The target was the PE domain-containing protein from Amycolatopsis.

Target sequence: MATGGADPAGSGFAMDAAGLTAVIRLWEDQLAQVVADGREIEEILAVFRAPGTDPASVEYAAAGADSLRTLREQNESMRRYVQDYLGRLRTARDRTVEADRANADLGRLR

Starting antibody Fv, with heavy (HC) and light (LC) chains each numbered sequentially: VH: EVQLLESGGGLVQPGGSLRLSCAASGLTFSDGLLTWVRQAPGKGLEWVSGINVRLNKKYYADSVKGRFTISRDNSKNTLYLQMNSLRAEDTAVYYCAKDEKRTTTLDYWGQGTLVTVSS VL: DIQMTQSPSSLSASVGDRVTITCRSSQGIGAYLAWYQQKPEKAPQSLIYAASILHSGVPSRFSGSGSGTDFTLTISNLQPEDFATYYCQQYLSNPYTFGGGTKVEIK

Co-folded model of the target and the binder:
Amino acid sequence: MATGGADPAGSGFAMDAAGLTAVIRLWEDQLAQVVADGREIEEILAVFRAPGTDPASVEYAAAGADSLRTLREQNESMRRYVQDYLGRLRTARDRTVEADRANADLGRLR
Amino acid sequence: EVQLLESGGGLVQPGGSLRLSCAASGLTFSDGLLTWVRQAPGKGLEWVSGINVRLNKKYYADSVKGRFTISRDNSKNTLYLQMNSLRAEDTAVYYCAKDEKRTTTLDYWGQGTLVTVSS
Amino acid sequence: DIQMTQSPSSLSASVGDRVTITCRSSQGIGAYLAWYQQKPEKAPQSLIYAASILHSGVPSRFSGSGSGTDFTLTISNLQPEDFATYYCQQYLSNPYTFGGGTKVEIK
């Protein structure tokens, strides 16, 4: 969970735009990791099967599959959170760039 | 520099066989997702077969299952597609592709080799 | 198998235009969607993975969005080198099916 990271609403002007770009890249790397982990969970689920046909082996495989499905749900929840947070960071960067451009235009008019 | 180079394409009669090769340089086929994709003339991309190396699991499209066999030779850094019982609809450019790191997407592509199945 | 439906199948646009291509999956695929660009007589090239992450070296005028079943590729400020055919692909489950493609042509 991305608590304690940069607050997009608190960003300043030109230096904050460059700082927001760097933070966005770091969180894009985190999103890529979460997505890669999710792919691995899907691949394991695709090949996961009971070690035998006896009732104990079948129950073991069912419990293992349930644990993997829970891990999938947790991974997907994290992906949605990171993706939403990236959206907010990108919005804050865009607002900062527009504000910096507006200030530069005023400076030129003077 | 990463390069994937396909070979082994050509003209073959229906019912014939062909083996495609994909030699890699600048990367290794010892991990990742290794893939064959084909494109019939004037048509879209069709996923054909893949290997998840870490799980040692092979996958095939239903249209080729039982006729095509994907394999690799790690010592030669080469991916293969053995194509048997070829049909006219197998006519296509065949691309070899591999993911970058853990992306599982098709990040490196060869230039393709043409397979024509015609009497 | 998961079916991938792209629209439009072709479009005409001018340099500088903003174009949007859509891709719809027959079932939920989370964010396991990739976009590829293919120029005539060339192999495809990766553009976007995880629905929204640009591959290294892809210009920032490309962007992807969506999750679940509805996805878009947007090209802002279309450049001459962007006239190509674009494919989406789901990579949640085998077979990793492609969309039918969208040809972007010069107007």

All structures and binding changes described here were computed, and none was measured.

## Trial 1

HC Tyr59 to Val and LC Tyr49 to Ser together gave a poorer predicted binder than the starting baseline. HC Tyr59 had only grazed target Glu43 and Val47, while LC Tyr49, a framework residue, had rested against target Ala32. The variant could not be placed reliably, and neither edit could be singled out.

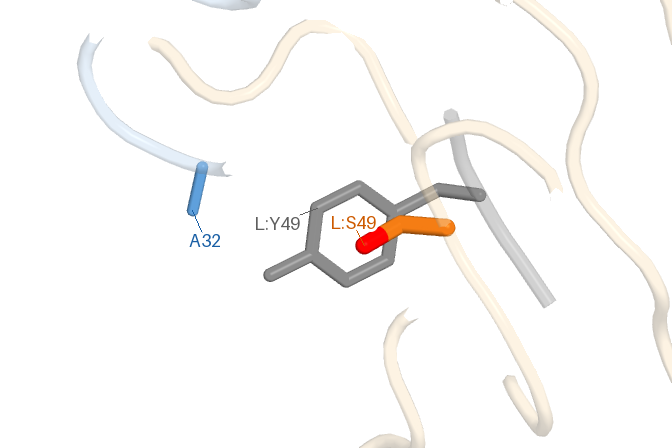
LC Tyr49 to Ser near target Ala32, with the old side chain gray, the new one orange and the target blue. Each close-up shows one of several predicted models, with close polar atoms joined by dashes; the text counts only contacts that most of the models share.

## Trial 2

With HC Arg102 to Leu and LC Leu92 to Ile, predicted affinity fell. In CDR-H3, the arginine had formed salt bridges with target Asp37 and Glu40, hydrogen-bonded to Gln33 and lain against Ala36. LC Leu92 had touched target Glu42 and bonded to Arg39 through its backbone. Leucine cannot replace the arginine's polar contacts, but with paired edits and an uncertain pose, the cause stayed open.

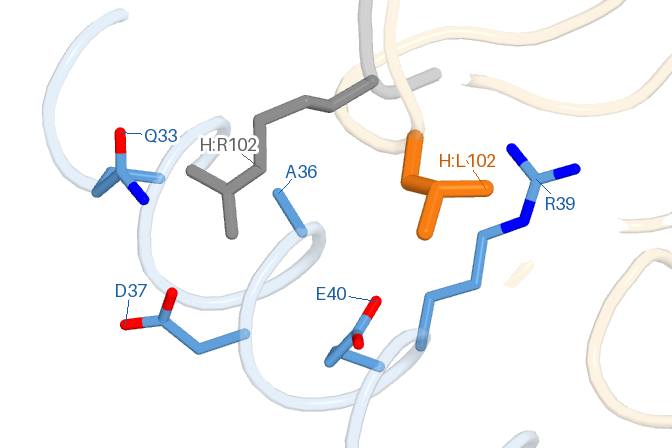
HC Arg102 to Leu, with target Gln33, Asp37 and Glu40.

## Trial 3

LC Tyr32 to Glu came out far behind in the prediction. This CDR-L1 tyrosine had covered target Gly38 and Arg39 and hydrogen-bonded to their backbone. No dependable pose emerged for the variant. Glycine leaves a helix surface open, which probably suited a flat ring much better than a carboxylate.

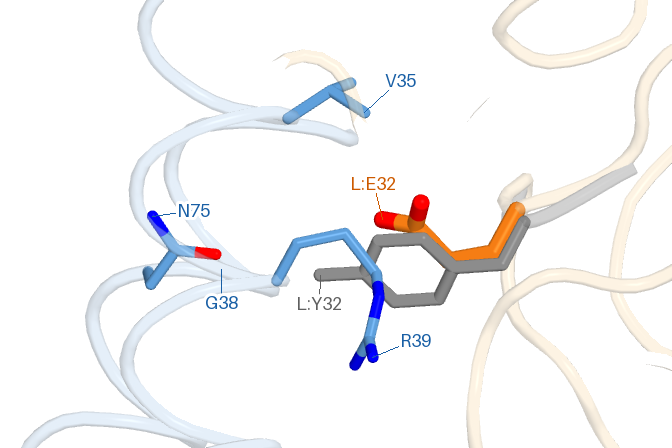
LC Tyr32 to Glu, laid onto the earlier pose beside target Gly38 and Arg39.

## Trial 4

HC Tyr59 to Thr left predicted affinity about level, and the baseline stood. Threonine gave up the ring's faint contact with target Glu43 and Val47, and LC Tyr32 lost its hydrogen bond to target Gly38. Neither seemed to matter much here.

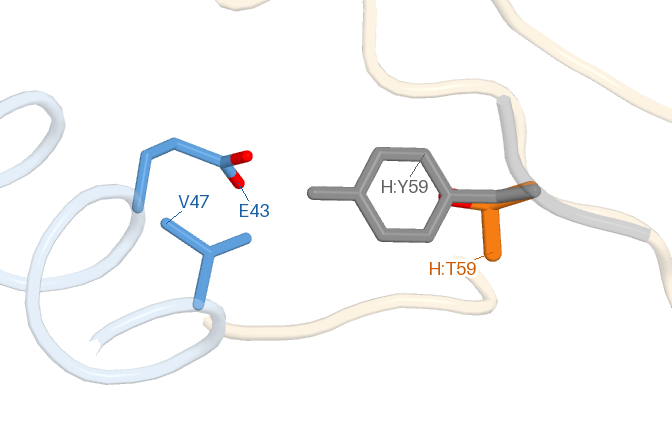
HC Tyr59 to Thr, with target Glu43 and Val47.

## Trial 5

LC Ile53 to Val with LC Tyr96 to Arg made little difference to the prediction, and neither was kept. The valine retained contact with target Leu31 and added Glu28. The arginine replaced hydrogen bonds to target Arg39 and Glu43 with a positive charge close to Arg39. The contacts did not explain why this was tolerated.

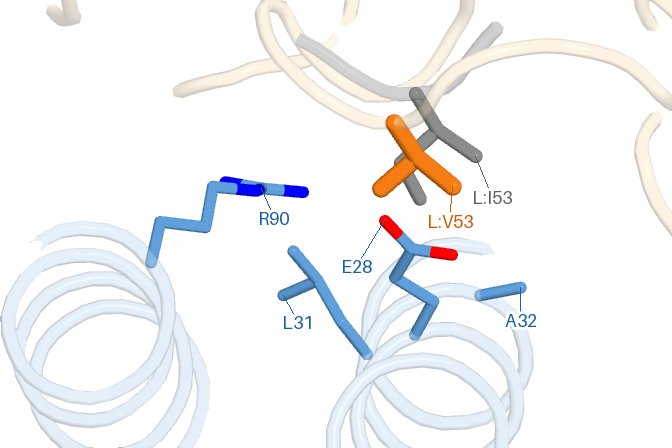
LC Ile53 to Val, with target Glu28 and Leu31.

## Trial 6

After HC Arg102 to Met, the modelled interface was about as good as the baseline's, and the edit was not adopted. Methionine merely brushed target Ala36, without the arginine's bonds to Gln33, Asp37 and Glu40. Those bonds were apparently dispensable at this stage, perhaps because exposed charges gain little by trading water for each other.

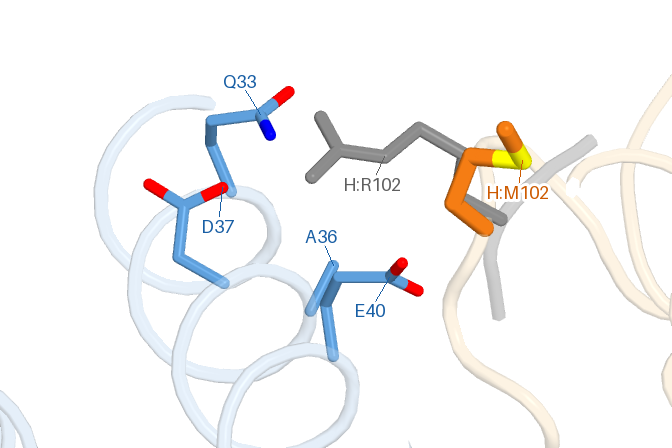
HC Arg102 to Met, with target Ala36, Asp37 and Glu40.

## Trial 7

HC Lys57 to Ile and LC Gly30 to Tyr raised predicted affinity, and both entered the baseline. In CDR-H2, isoleucine kept the contact with target Val47, now without a charge beside that hydrophobic residue. In CDR-L1, where glycine had made no lasting contact, tyrosine lay against target Arg72 and Glu76 and hydrogen-bonded to Glu73. Either edit could have contributed.

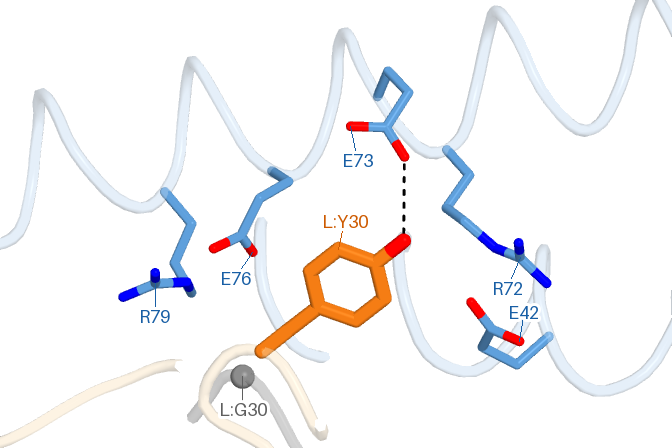
LC Gly30 to Tyr, with target Arg72, Glu73 and Glu76.

## Trial 8

LC Leu92 to Lys produced a better predicted binder and was carried forward. This CDR-L3 lysine preserved the backbone bond to target Arg39 and the packing against Glu42, while adding a salt bridge to Glu42. That pairing probably outweighed the nearby positive charge of target Arg72. LC Tyr32 also reached target Val35, and the LC Gly66 backbone bonded to target Gln83.

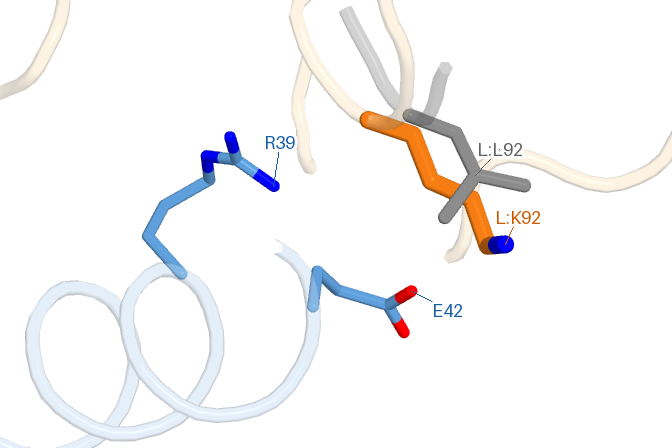
LC Leu92 to Lys, with target Arg39 and Glu42.

## Trial 9

On combining LC Tyr30 to Gln with LC Ala31 to Asp, the modelled interface deteriorated sharply. Glutamine hydrogen-bonded to target Glu76 but lacked the ring's packing. Aspartate turned the alanine's contact with target Arg79 into a salt bridge, while LC Tyr32 left target Val35 and LC Gly66 lost target Gln83. The new polar contacts apparently did not make up for these losses.

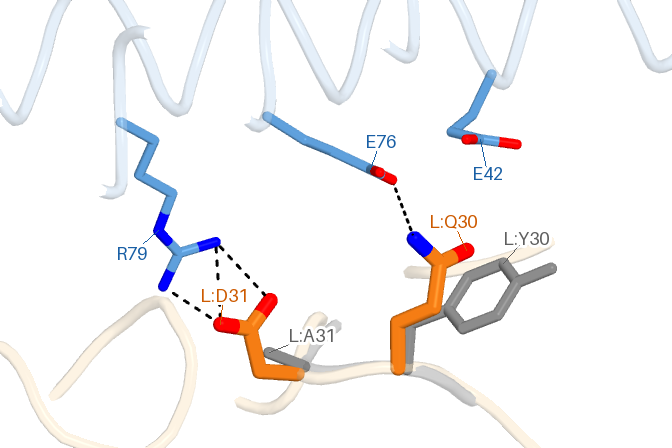
LC Tyr30 to Gln and LC Ala31 to Asp near target Glu76 and Arg79, with the old binder laid onto the new pose.

## Trial 10

LC Tyr91 to Asp came out ahead in the prediction and joined the baseline. The CDR-L3 tyrosine had lain against target Arg39 and bonded to it through the backbone. Aspartate stayed in contact and formed a salt bridge, the likely source of the gain.

CDR-H3 also engaged further: the HC Arg102 backbone bonded to target Arg39, and HC Thr103 met target Ala32 and Gln33. In exchange, LC Tyr32 lost its bond to target Gly38, and LC Lys92 its backbone bond to target Arg39.

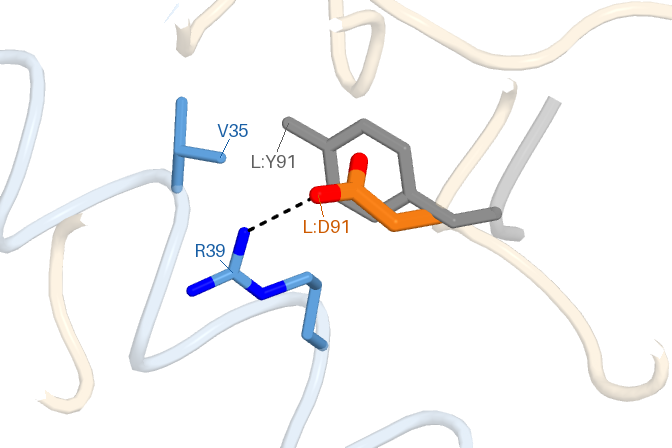
LC Tyr91 to Asp, with target Val35 and Arg39.

## Trial 11

Predicted affinity fell steeply with LC Ala31 to Thr and LC Asn94 to Asp. Threonine only skimmed target Glu76 and Arg79, where alanine had sat against Arg79. Aspartate lost the asparagine's marginal contact with target Glu43, possibly through repulsion. The binder shifted, separating HC Ile57 from target Val47 and HC Arg102 from target Asp37. The edits' individual effects were unresolved.

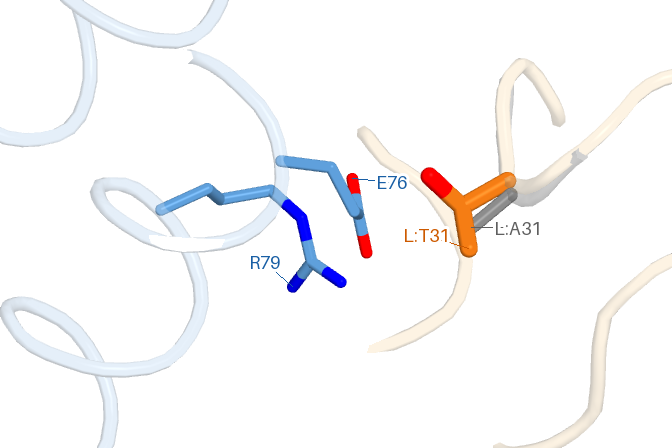
LC Ala31 to Thr near target Glu76 and Arg79, with the old binder laid onto the new pose.

## Trial 12

LC Tyr30 to Gly, a reversion, was a poorer predicted binder. Packing against target Glu76 gave way to a faint touch on Arg79, and HC Arg102 left target Gln33, Ala36 and Asp37 for Asp29. This isolated a benefit of the tyrosine, which may have steadied the wider interface.

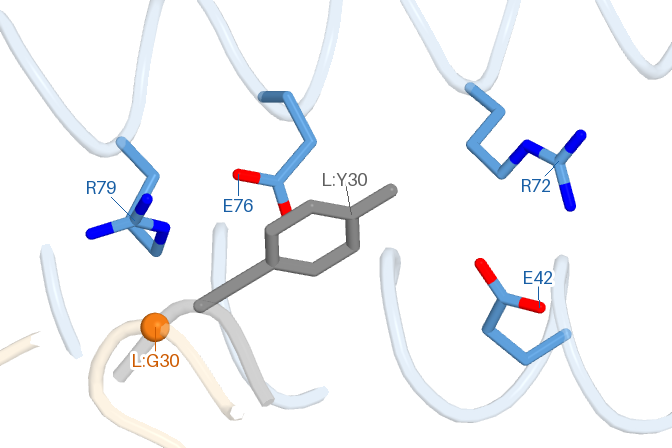
LC Tyr30 to Gly, with target Glu76 and Arg79.

## Trial 13

HC Thr103 to Val lowered predicted affinity. Threonine had contacted target Ala32 and Gln33, whereas valine sat against Gln33 and Ala36. Neighbouring HC Arg102 lost target Gln33 and Ala36, and HC Leu55 lost target Glu43. As the side chains are similar in shape, the hydroxyl may have helped position the loop.

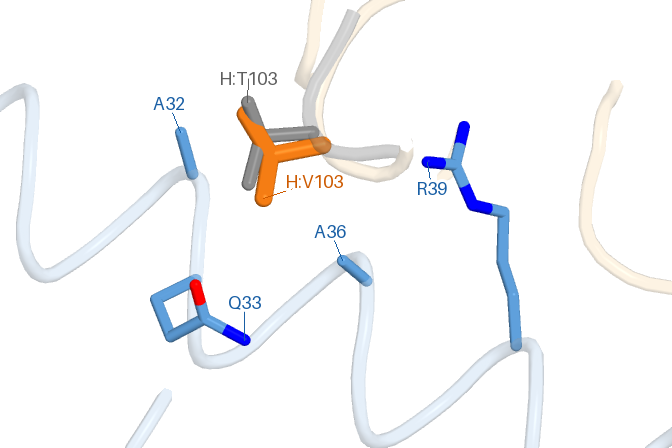
HC Thr103 to Val, with target Ala32, Gln33 and Ala36.

## Trial 14

LC Lys92 to Thr finished far behind the baseline in the prediction. Short and neutral, threonine scarcely reached target Glu42 and could not form the salt bridge. HC Arg102 and HC Thr103 also lost target Gln33. Like the leucine comparison, this suggested a preference for a long, positive side chain.

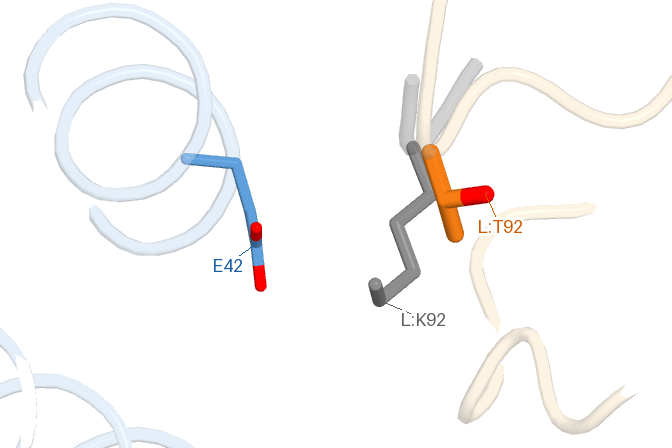
LC Lys92 to Thr, with target Glu42.

## Trial 15

LC Tyr30 to Arg made a much poorer predicted binder. Where tyrosine had rested on target Glu76, arginine formed salt bridges with Glu42 and Glu76, but also pressed against the positively charged Arg72 and Arg79. HC Arg102 again moved from target Asp37 to Asp29. This patch of mixed charges seemed better served by a neutral ring.

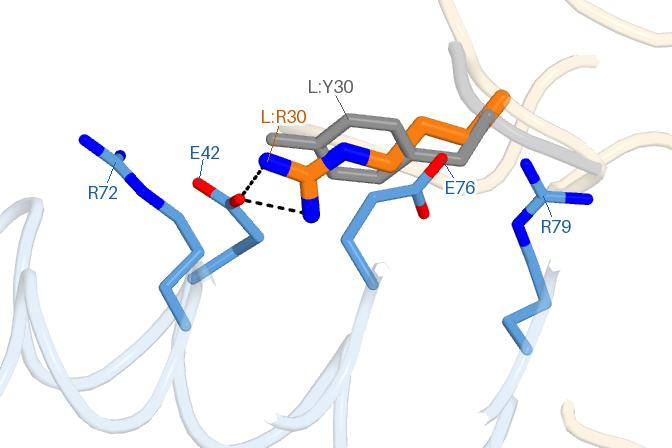
LC Tyr30 to Arg, with target Glu42, Arg72, Glu76 and Arg79.

## Trial 16

With HC Arg102 to Lys, the modelled interface deteriorated greatly. Lysine only grazed target Ala32, the arginine's bonds to Gln33, Asp37, Arg39 and Glu40 vanished, and the pose moved. Keeping the charge was not enough. Since methionine had been tolerated on an earlier baseline, lost salt bridges alone were an incomplete explanation, and the loop may have become more sensitive since then.

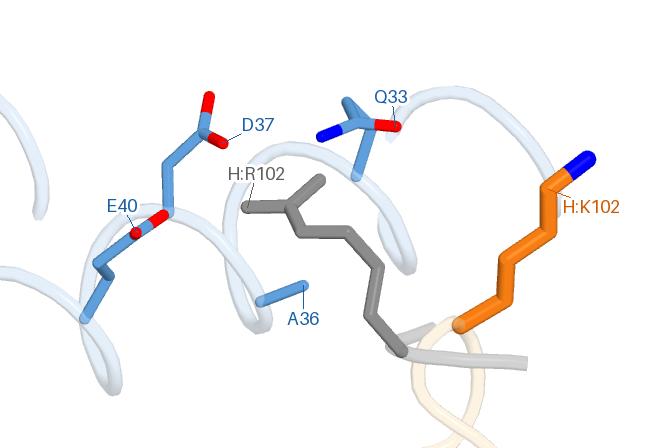
HC Arg102 to Lys, with target Gln33, Asp37 and Glu40.

## Trial 17

HC Ile57 to Leu roughly tied with the baseline in the prediction, so isoleucine stayed. Both side chains rested against target Val47, suggesting that their branching mattered little.

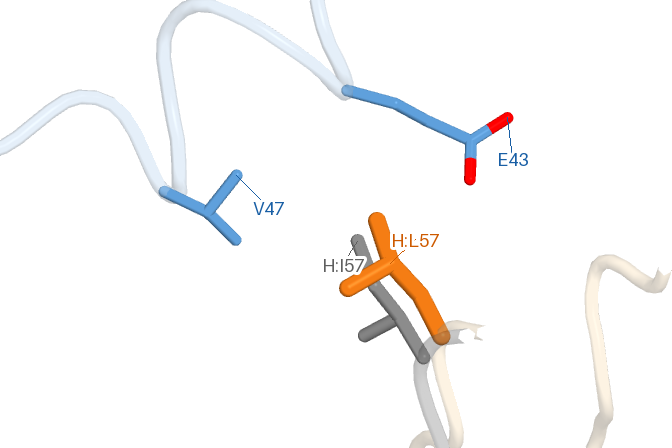
HC Ile57 to Leu, with target Glu43 and Val47.

## Trial 18

HC Asn52 to Arg and LC Ala50 to Met sent predicted affinity sharply down. Arginine exchanged the asparagine's hydrogen bond to target Glu43 for a salt bridge, but came close to target Arg39. Methionine kept the alanine's contact with target Val35 and extended to Arg79. The binder shifted, pulling HC Leu55 off target Glu43 and HC Ile57 off target Val47. Repulsion, added bulk or both could have been responsible.

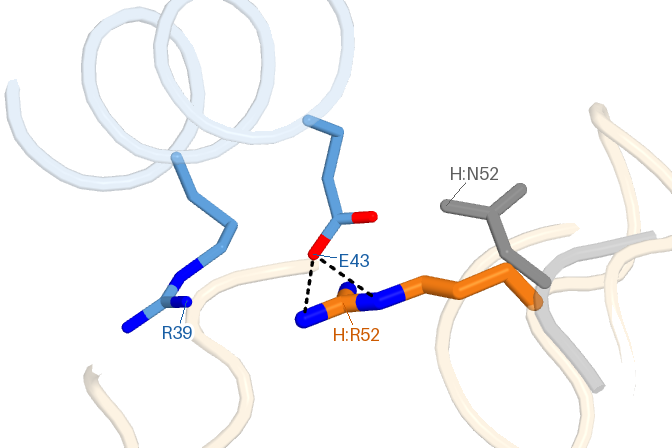
HC Asn52 to Arg, with target Arg39 and Glu43.

## Final design

The best design came from trial 10 and carried HC Lys57 to Ile, LC Gly30 to Tyr, LC Tyr91 to Asp and LC Leu92 to Lys. It was a far better predicted binder than the start, with a confidently modelled interface.

Final sequence: VH: EVQLLESGGGLVQPGGSLRLSCAASGLTFSDGLLTWVRQAPGKGLEWVSGINVRLNIKYYADSVKGRFTISRDNSKNTLYLQMNSLRAEDTAVYYCAKDEKRTTTLDYWGQGTLVTVSS VL: DIQMTQSPSSLSASVGDRVTITCRSSQGIYAYLAWYQQKPEKAPQSLIYAASILHSGVPSRFSGSGSGTDFTLTISNLQPEDFATYYCQQDKSNPYTFGGGTKVEIK

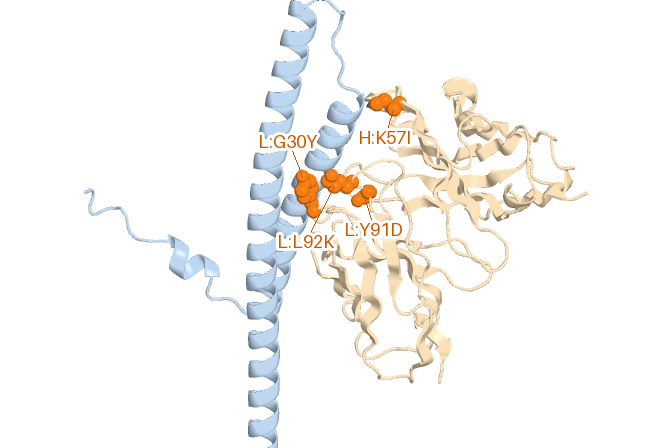
The final complex, with the target pale blue, the binder pale orange and the changed side chains as orange spheres.

## What the predictions favored

The predictions favored complementary charges on a helical target surface: aspartate at LC 91 for target Arg39, and lysine at LC 92 for target Glu42. They also favored tyrosines at LC 32, over target Val35, Gly38 and Arg39, and at LC 30, against target Glu76.

In CDR-H3, threonine was preferred to valine at HC 103. Arginine at HC 102, facing target Asp37 and Glu40, was much preferred to lysine, although methionine had matched it earlier. Isoleucine and leucine at HC 57 served equally against target Val47.

The predictions argued against glutamate at LC 32, glycine or arginine at LC 30, and threonine at LC 92. Enlarging LC Ala31, LC Ala50 or HC Asn52 also fared badly, though only in paired edits. A new salt bridge did not guarantee a predicted gain, especially when it came with lost packing or a neighbouring like charge.